Client: A tryptophan sits on one helix of this site, with an arginine and a lysine about a turn away. The target is a PhoP family transcriptional regulator from Actinomycetes, and the binder is an antibody Fv.

Target: MLAVQDVRLDPSTRQVWRGEREIRLSRKEFQLLHALMARPDDIVTRGELMADVWQTSFYTNSKTIDVHLGWLRRKLDDDPRNPTLITTHRGRGLRFESAAPVPG

Starting design: VH: EVQLVQSGAEVKKPGSSVKVSCKASGGSFSDSAFSWVRQAPGQGLEWMGVIVPLFGATNYAQKFQGRVTITADESTSTAYMELSSLRSEDTAVYYCARTDQLQNSKTSWGQGTLVTVSS VL: NFMLTQPHSVSESPGKTVTISCTRSSGNIGFDDLQWYQQRPGSAPTTVIYEDNKRPSGVPDRFSGSIDSSSNSASLTISGLKTEDEADYYCQSEVDDFFDIVFGGGTKLTVL

Predicted complex (target, then binder):
Amino acid sequence: MLAVQDVRLDPSTRQVWRGEREIRLSRKEFQLLHALMARPDDIVTRGELMADVWQTSFYTNSKTIDVHLGWLRRKLDDDPRNPTLITTHRGRGLRFESAAPVPG
Amino acid sequence: EVQLVQSGAEVKKPGSSVKVSCKASGGSFSDSAFSWVRQAPGQGLEWMGVIVPLFGATNYAQKFQGRVTITADESTSTAYMELSSLRSEDTAVYYCARTDQLQNSKTSWGQGTLVTVSS
Amino acid sequence: NFMLTQPHSVSESPGKTVTISCTRSSGNIGFDDLQWYQQRPGSAPTTVIYEDNKRPSGVPDRFSGSIDSSSNSASLTISGLKTEDEADYYCQSEVDDFFDIVFGGGTKLTVL
């Protein structure tokens, strides 16, 4: 069981909760969330995500990460314009925050 | 529940274009992925490409790159596939297929649209 | 990137059990969602299995799906075989790059 902020993730059952609410995720959304929550506050590079979630060391574009992130954020109620769970670090990767960022 | 209704059969000449529509009902249109898949007579299923309307994101099979354009109109809940420079080997039934990412990953299929390319 | 290989045809008698295989050439088949579609002659495909082993509403429980990681394959099993099950069956997986879809070549099931 991983738990960061009010998000809980069980790798053995593939269940996810935000607070008390269970969240249904697709396999790729779950795998993406799992990869990020396993390393809270670490930037996970797009290359690492493609290797870990999509099983490839090479790719022609990374739109799949962005599309799945978009769906994941909507399901987690994580506003992409002012995210509190998952932040994008352009040119570097994605990070699951251990604490909500202070709004800038 | 989720239903996909495609436009009717078309007969086209070589070198022309065809645009097939796929009207969706039920679920969330913009959160769905819409793929186009074709099946030539006696052949298997062949993926052509996909659109995710929420993100305006498309991807096309390499075989069709440059000839296929997939679009979506959220106001009418309709996905479109346009295939240009038609040849006789493009004669096939064209299907739209929808996966609603908010509910489940089950794919729903349209009824198919026969496109016949002949002189 | 990878291929899904299915037998060209299988046949079995009513009431018996048939298994249709779908073998993935590279990458772990259990890592991506695997679907099975049924297509009767002249009809559109319909989903009989999604997310490896889940049945849509209205699909009988005699249809089941499974993954075998050791052979890197998926199986569609149909028990209590009925003549109405005679159809083409396709497996399908997502590939590495943005919803790029791979279909198996299809299996014709004949019920004799």

How do they meet?

Consultant: I label antibody residues HC or LC, for heavy or light chain, numbered sequentially along each; unlabelled residues are the target's. HC loops gather around that tryptophan, W71, and nearby R74 and K75, while LC carboxylates pair with R24, R27 and K28. The structures, and every verdict on whether binding rises, falls or holds, are computed rather than measured. Each step is compared with the parent, the best design so far.

Client: Take LC N28S, in CDR-L1. The asparagine has a backbone hydrogen bond to Q55.

Consultant: It ranks about level with the parent, which stays. Serine only grazes Q55, so that bond appears to matter little.

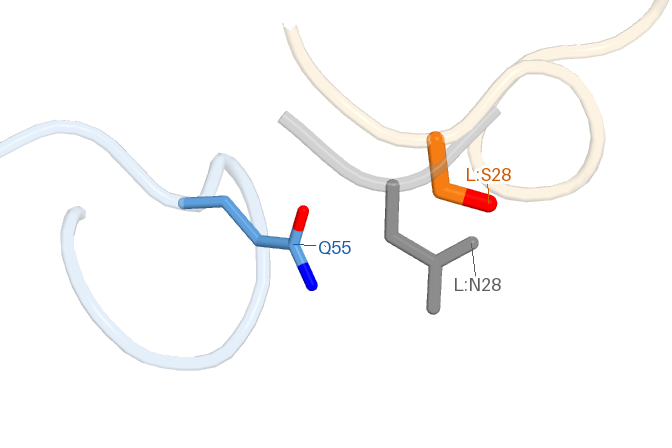
LC N28S beside Q55, with the old side chain gray, the new one orange and the target blue. Each close-up shows one of several predicted models, with close polar atoms joined by dashes; a bond that most other predictions lack is treated as absent in the text.

Client: What about HC Q101G? This CDR-H3 glutamine rests on W71, and its backbone bonds to K75.

Consultant: The prediction hardly moves. Glycine keeps the backbone bond but gives up the W71 packing, and HC contacts with R74 and R24 lapse elsewhere. The side chain seems dispensable here.

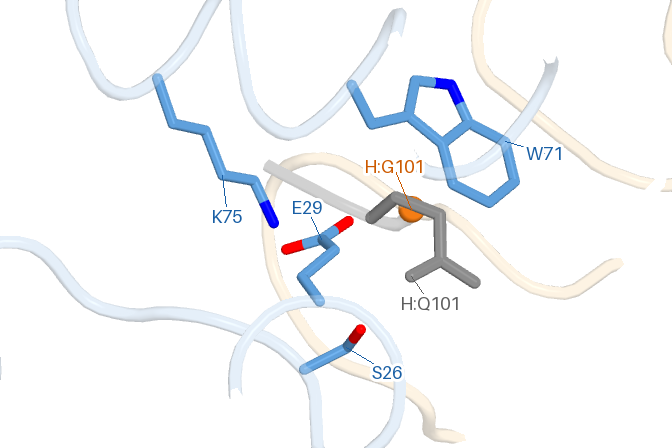
HC Q101G with S26, E29, W71 and K75.

Client: LC G30S adds a side chain where the CDR-L1 backbone bonds to R27.

Consultant: It is computed to be neutral. Serine makes the same bond, which needs no particular side chain, and HC V52 leaves V67 at no evident cost.

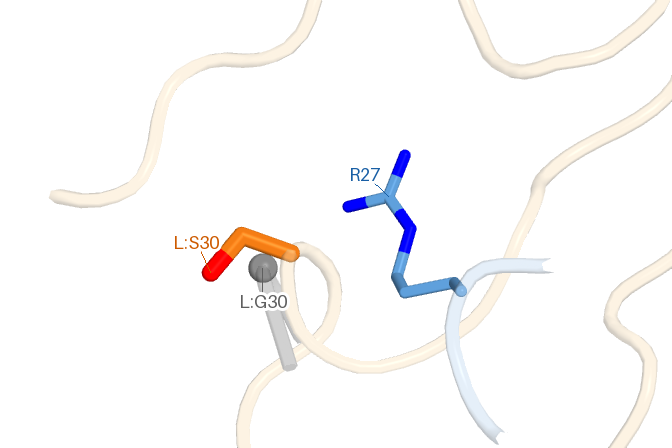
LC G30S next to R27.

Client: And LC D33I? The aspartate lies against R27 and forms a salt bridge with it.

Consultant: The two rank about equally, so the starting design remains the parent. Isoleucine still leans on R27, and nonpolar contact with the arginine's stem may offset the lost charge pair.

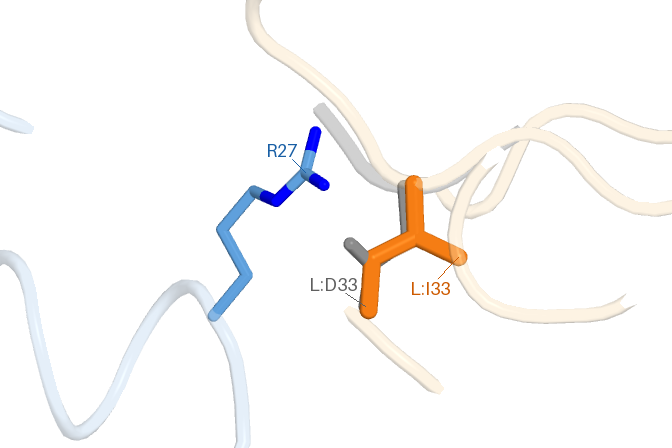
LC D33I against R27.

Client: LC N28G removes the side chain from the residue whose backbone bonds to Q55.

Consultant: Predicted binding is essentially unchanged. Glycine has no lasting target contact, while LC F98 gains a backbone bond to T64. As with serine, the Q55 bond looks optional.

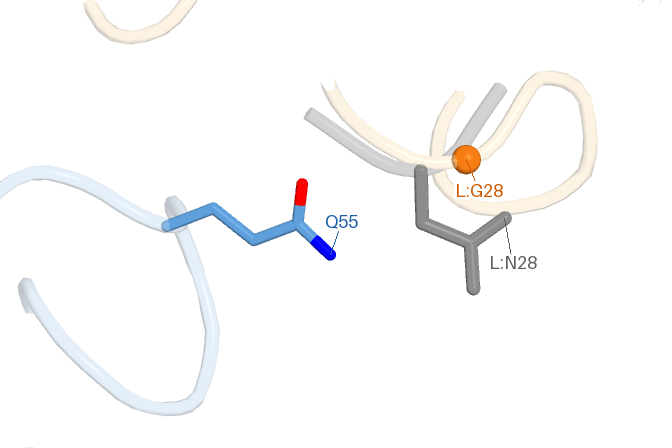
LC N28G near Q55.

Client: How does LC F31N fare? This CDR-L1 phenylalanine covers the target's Q31, D52, V53 and Q55, with a backbone bond to Q31.

Consultant: It ranks better and becomes the parent. Asparagine touches Q55 and hydrogen-bonds to it, and its backbone bonds to K28. Elsewhere HC D31 settles against W71 and LC N28 loses its Q55 bond. This largely polar patch probably suits a small amide better than a ring with no hydrogen-bonding groups.

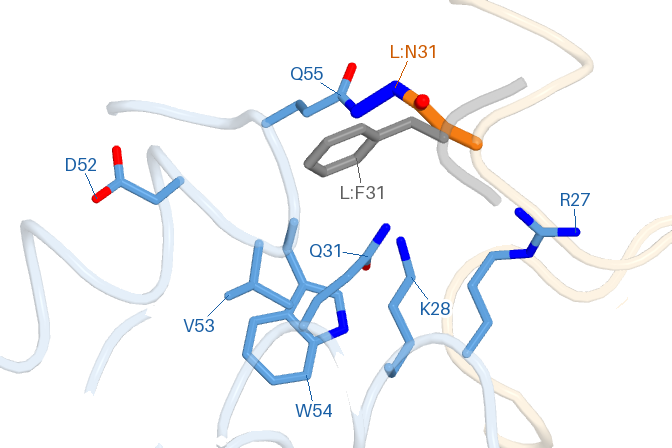
LC F31N among the target's K28, Q31, D52, V53 and Q55.

Client: Next door, LC D32 forms a salt bridge with K28. What does LC D32A do?

Consultant: It ranks far worse. No reliable pose emerges, so there are no new contacts to describe. I infer that the pairing with K28 helps anchor the loop.

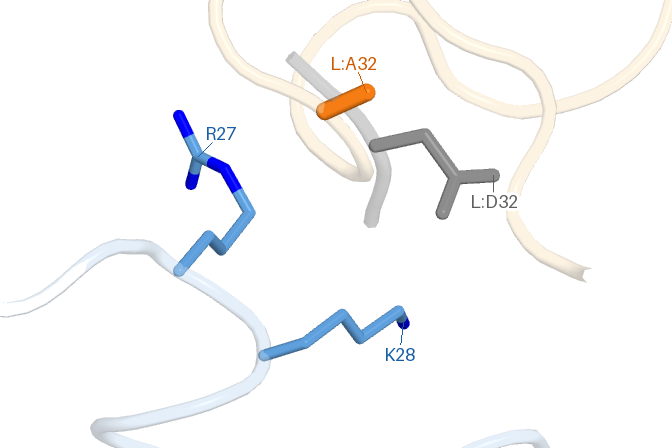
LC D32A with R27 and K28.

Client: LC F98I is in CDR-L3, where the parent's phenylalanine sits against V67.

Consultant: This edit is predicted to strengthen binding and is carried forward. Isoleucine meets W71, as does HC L102. HC N59 now bonds to N61 and HC Q101 to E29, while backbone bonds to K63 and K28 go. The smaller, branched side chain may let neighboring loops reseat.

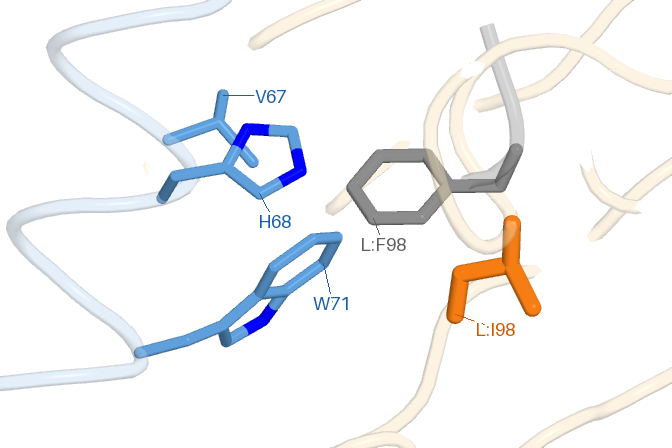
LC F98I beside V67, H68 and W71.

Client: Consider HC A57V with LC D97E/D100E. The CDR-H2 alanine skims K63 and V67. In CDR-L3, LC D97 bonds to S26 and H68, touches K28 and lies near the like-charged E29; LC D100 has no steady partner.

Consultant: Together they come out behind in the prediction. Valine fits against K63 and V67, but LC E97 only brushes T64 and H68, and LC E100 remains unengaged. Bonds from HC Q101 to E29 and LC D96 to W54 also vanish. A longer acid may upset this polar network, though no edit is isolated.

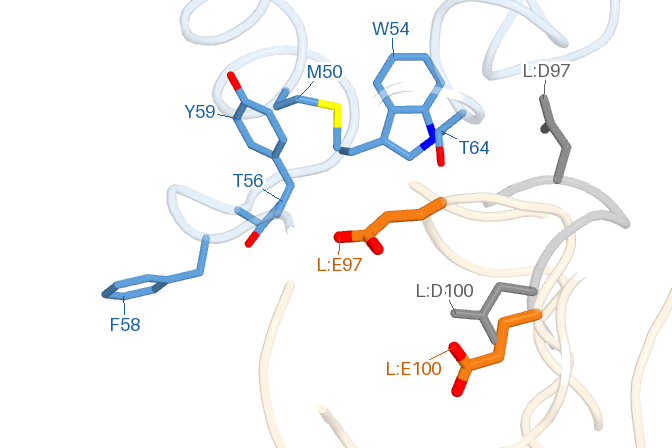
LC D97E/D100E near W54, T56, F58 and T64, with the old binder laid onto the new pose.

Client: What of HC Q101N with LC K54R/D96N? The glutamine contacts E29, W71 and K75. LC K54, in CDR-L2, is near the like-charged R24, and LC D96 bonds to W54, T64 and H68.

Consultant: The set is computed to be unfavorable. HC N101 keeps the same partners, and arginine leaves the repulsion unresolved. LC N96 holds only W54, and bonds to N61 and S26 disappear elsewhere. Thinner hydrogen bonding is a plausible cause, but the blame cannot be divided.

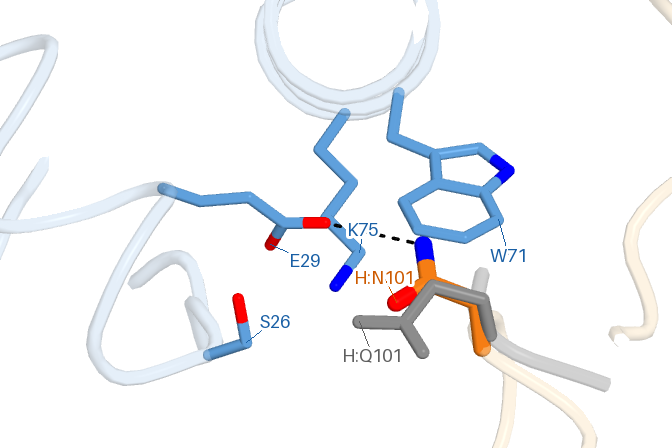
HC Q101N with S26, E29, W71 and K75.

Client: LC E51D shortens the CDR-L2 acid that pairs with R24.

Consultant: It makes no clear difference to the ranking, and the parent stays. Aspartate keeps the salt bridge, perhaps because the flexible arginine can reach either length.

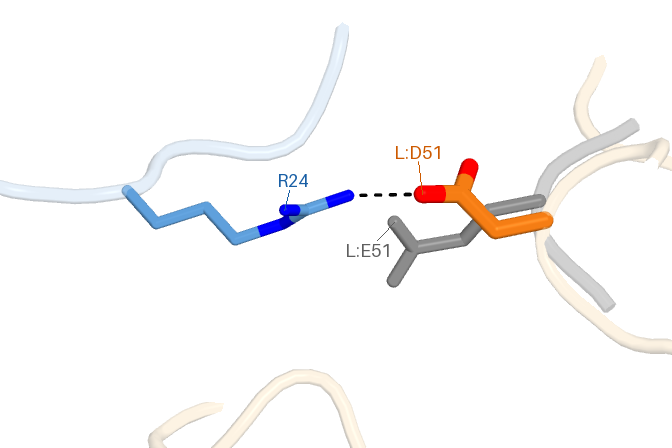
LC E51D facing R24.

Client: How about HC L54F/L102M with LC D96N? HC L54, in CDR-H2, touches R74, and HC L102 lies across W71, R74 and K75. LC D96 bonds to W54, T64 and H68.

Consultant: The combination is predicted to stabilize the complex, and all three edits enter the parent. The pose shifts. Phenylalanine spans W71 and R74, methionine keeps the leucine's partners, and LC N96 only skims W54 and T56. HC N104 reaches S26 and CDR-L1 regains backbone bonds to Q55 and K28, while bonds to N61, E29 and S26 lapse. An aromatic ring suits both tryptophan and arginine, which may help, but no single edit can take the credit.

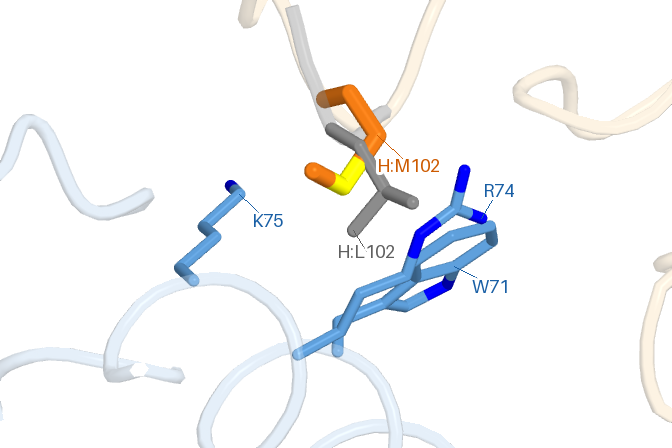
HC L102M against W71, R74 and K75.

Client: HC Q101H puts a ring where glutamine touches W71 and bonds through its backbone to K75.

Consultant: That ranks worse. Histidine keeps both contacts, but HC F54 loses W71 and HC N104 loses S26 and K75. Since glycine is tolerated in an earlier parent, the likely trouble is rigid bulk displacing neighbors.

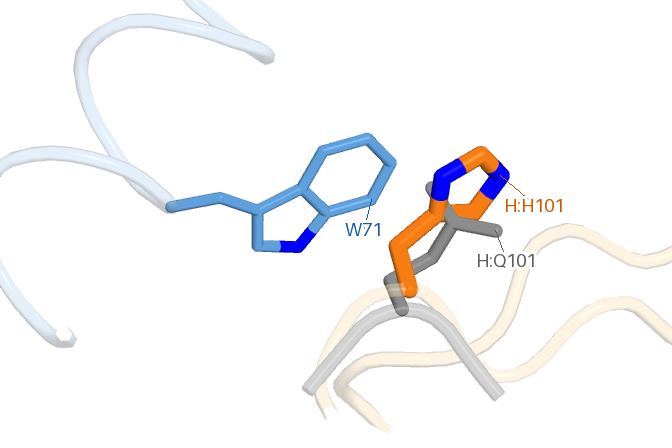
HC Q101H beside W71.

Client: And LC G27Y, at a CDR-L1 glycine that scarcely reaches Q55?

Consultant: It is predicted to weaken binding. Tyrosine does rest against Q55, so the contacts don't explain the result. The loop may need glycine's backbone freedom.

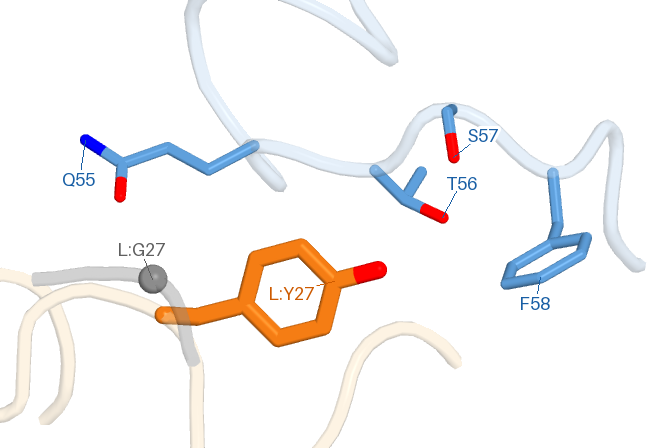
LC G27Y with Q55, T56, S57 and F58.

Client: LC N31D turns an amide into an acid. The asparagine now has backbone bonds to K28 and Q31, bonds its side chain to Q31 and the V53 backbone, and touches Q55.

Consultant: The acid comes out behind in the prediction. It makes only glancing contact with R27, K28 and Q55, and LC N28 loses its bond. Aspartate, like phenylalanine, has no side-chain hydrogen-bond donor, which may be why asparagine outranks both.

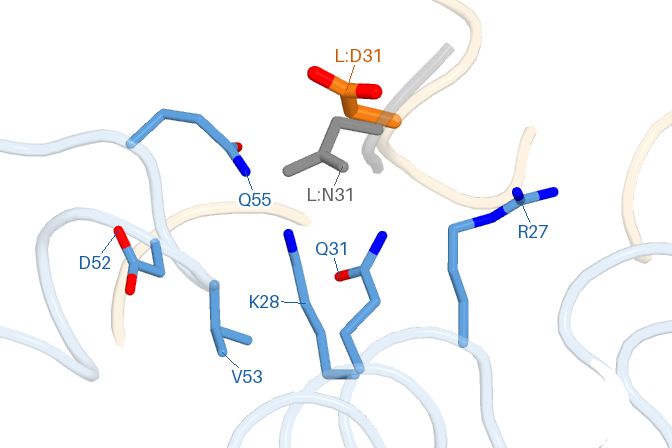
LC N31D among R27, K28, Q31, V53 and Q55.

Client: What does LC N28S do in this parent, where the backbone again bonds to Q55?

Consultant: The ranking holds steady, and the edit is not kept. Serine lies at the edge of Q55 while LC N31 picks up a bond to it, possibly compensating.

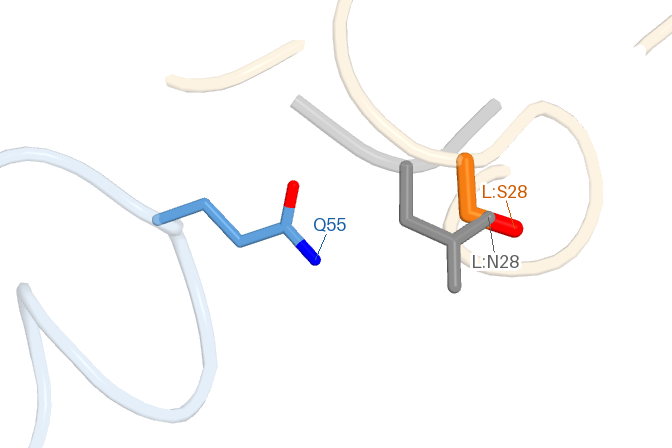
LC N28S next to Q55.

Client: LC D32I puts a branched hydrocarbon in place of K28's salt-bridge partner.

Consultant: It is predicted to destabilize the complex severely. Isoleucine merely brushes R27. Despite new LC contacts elsewhere, HC F54 loses W71 and HC N104 loses S26 and K75. With alanine also far behind, the missing carboxylate is the likeliest cause.

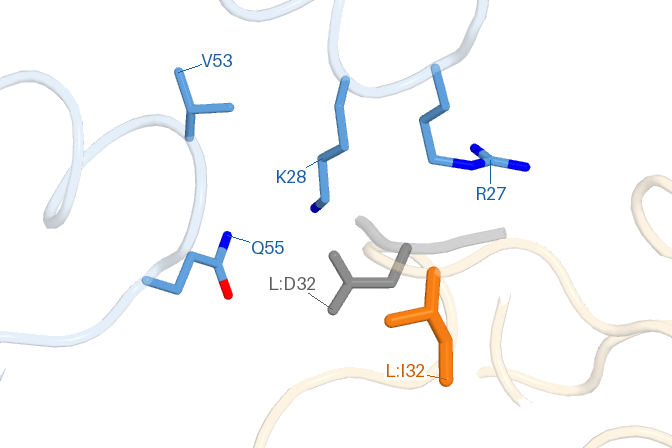
LC D32I with R27, K28, V53 and Q55.

Client: HC D31E lengthens the CDR-H1 acid that pairs with R74.

Consultant: It ranks worse than the parent. Glutamate keeps the salt bridge and adds a backbone bond to W71, but HC F54 comes off R74 and HC N104 off S26. The extra length may disturb packing around the arginine.

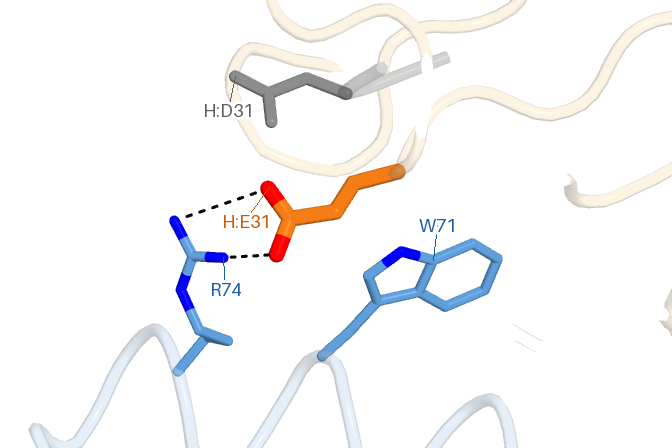
HC D31E beside W71 and R74.

Client: Which design is best overall?

Consultant: The one carrying HC L54F/L102M and LC F31N/D96N/F98I. It ranks far better than the start, although its predicted interface is only moderately confident.

Final design: VH: EVQLVQSGAEVKKPGSSVKVSCKASGGSFSDSAFSWVRQAPGQGLEWMGVIVPFFGATNYAQKFQGRVTITADESTSTAYMELSSLRSEDTAVYYCARTDQMQNSKTSWGQGTLVTVSS VL: NFMLTQPHSVSESPGKTVTISCTRSSGNIGNDDLQWYQQRPGSAPTTVIYEDNKRPSGVPDRFSGSIDSSSNSASLTISGLKTEDEADYYCQSEVNDIFDIVFGGGTKLTVL

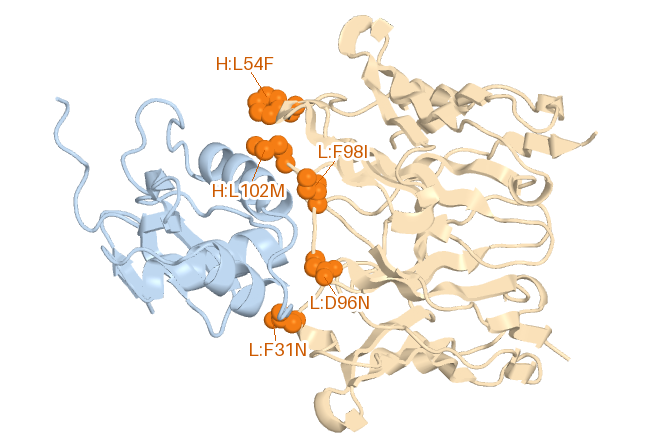
The whole final complex, with the target pale blue, the binder pale orange and side chains that differ from the start as orange spheres.

Client: So what does this target want from a binder?

Consultant: The predictions favor aromatic and other nonpolar side chains along the helix bearing V67 and W71, supplied here by HC V52, F54, F55 and M102 and by LC I98 and F99. Isoleucine outranks phenylalanine at LC 98, whereas HC F54 and M102 are supported only as part of a group.

They also favor short acids facing the basic residues: above all LC D32 at K28, and HC D31 in preference to glutamate at R74. The polar patch around Q31 and Q55 is best served by a neutral amide at LC 31. There is more latitude at LC 28, 30, 33 and 51, so salt bridges are not equally valuable.

The models argue against nonpolar residues at LC 32, an acid at LC 31, histidine at HC 101 and tyrosine at LC 27. They suggest judging any new contact together with what its neighbors lose.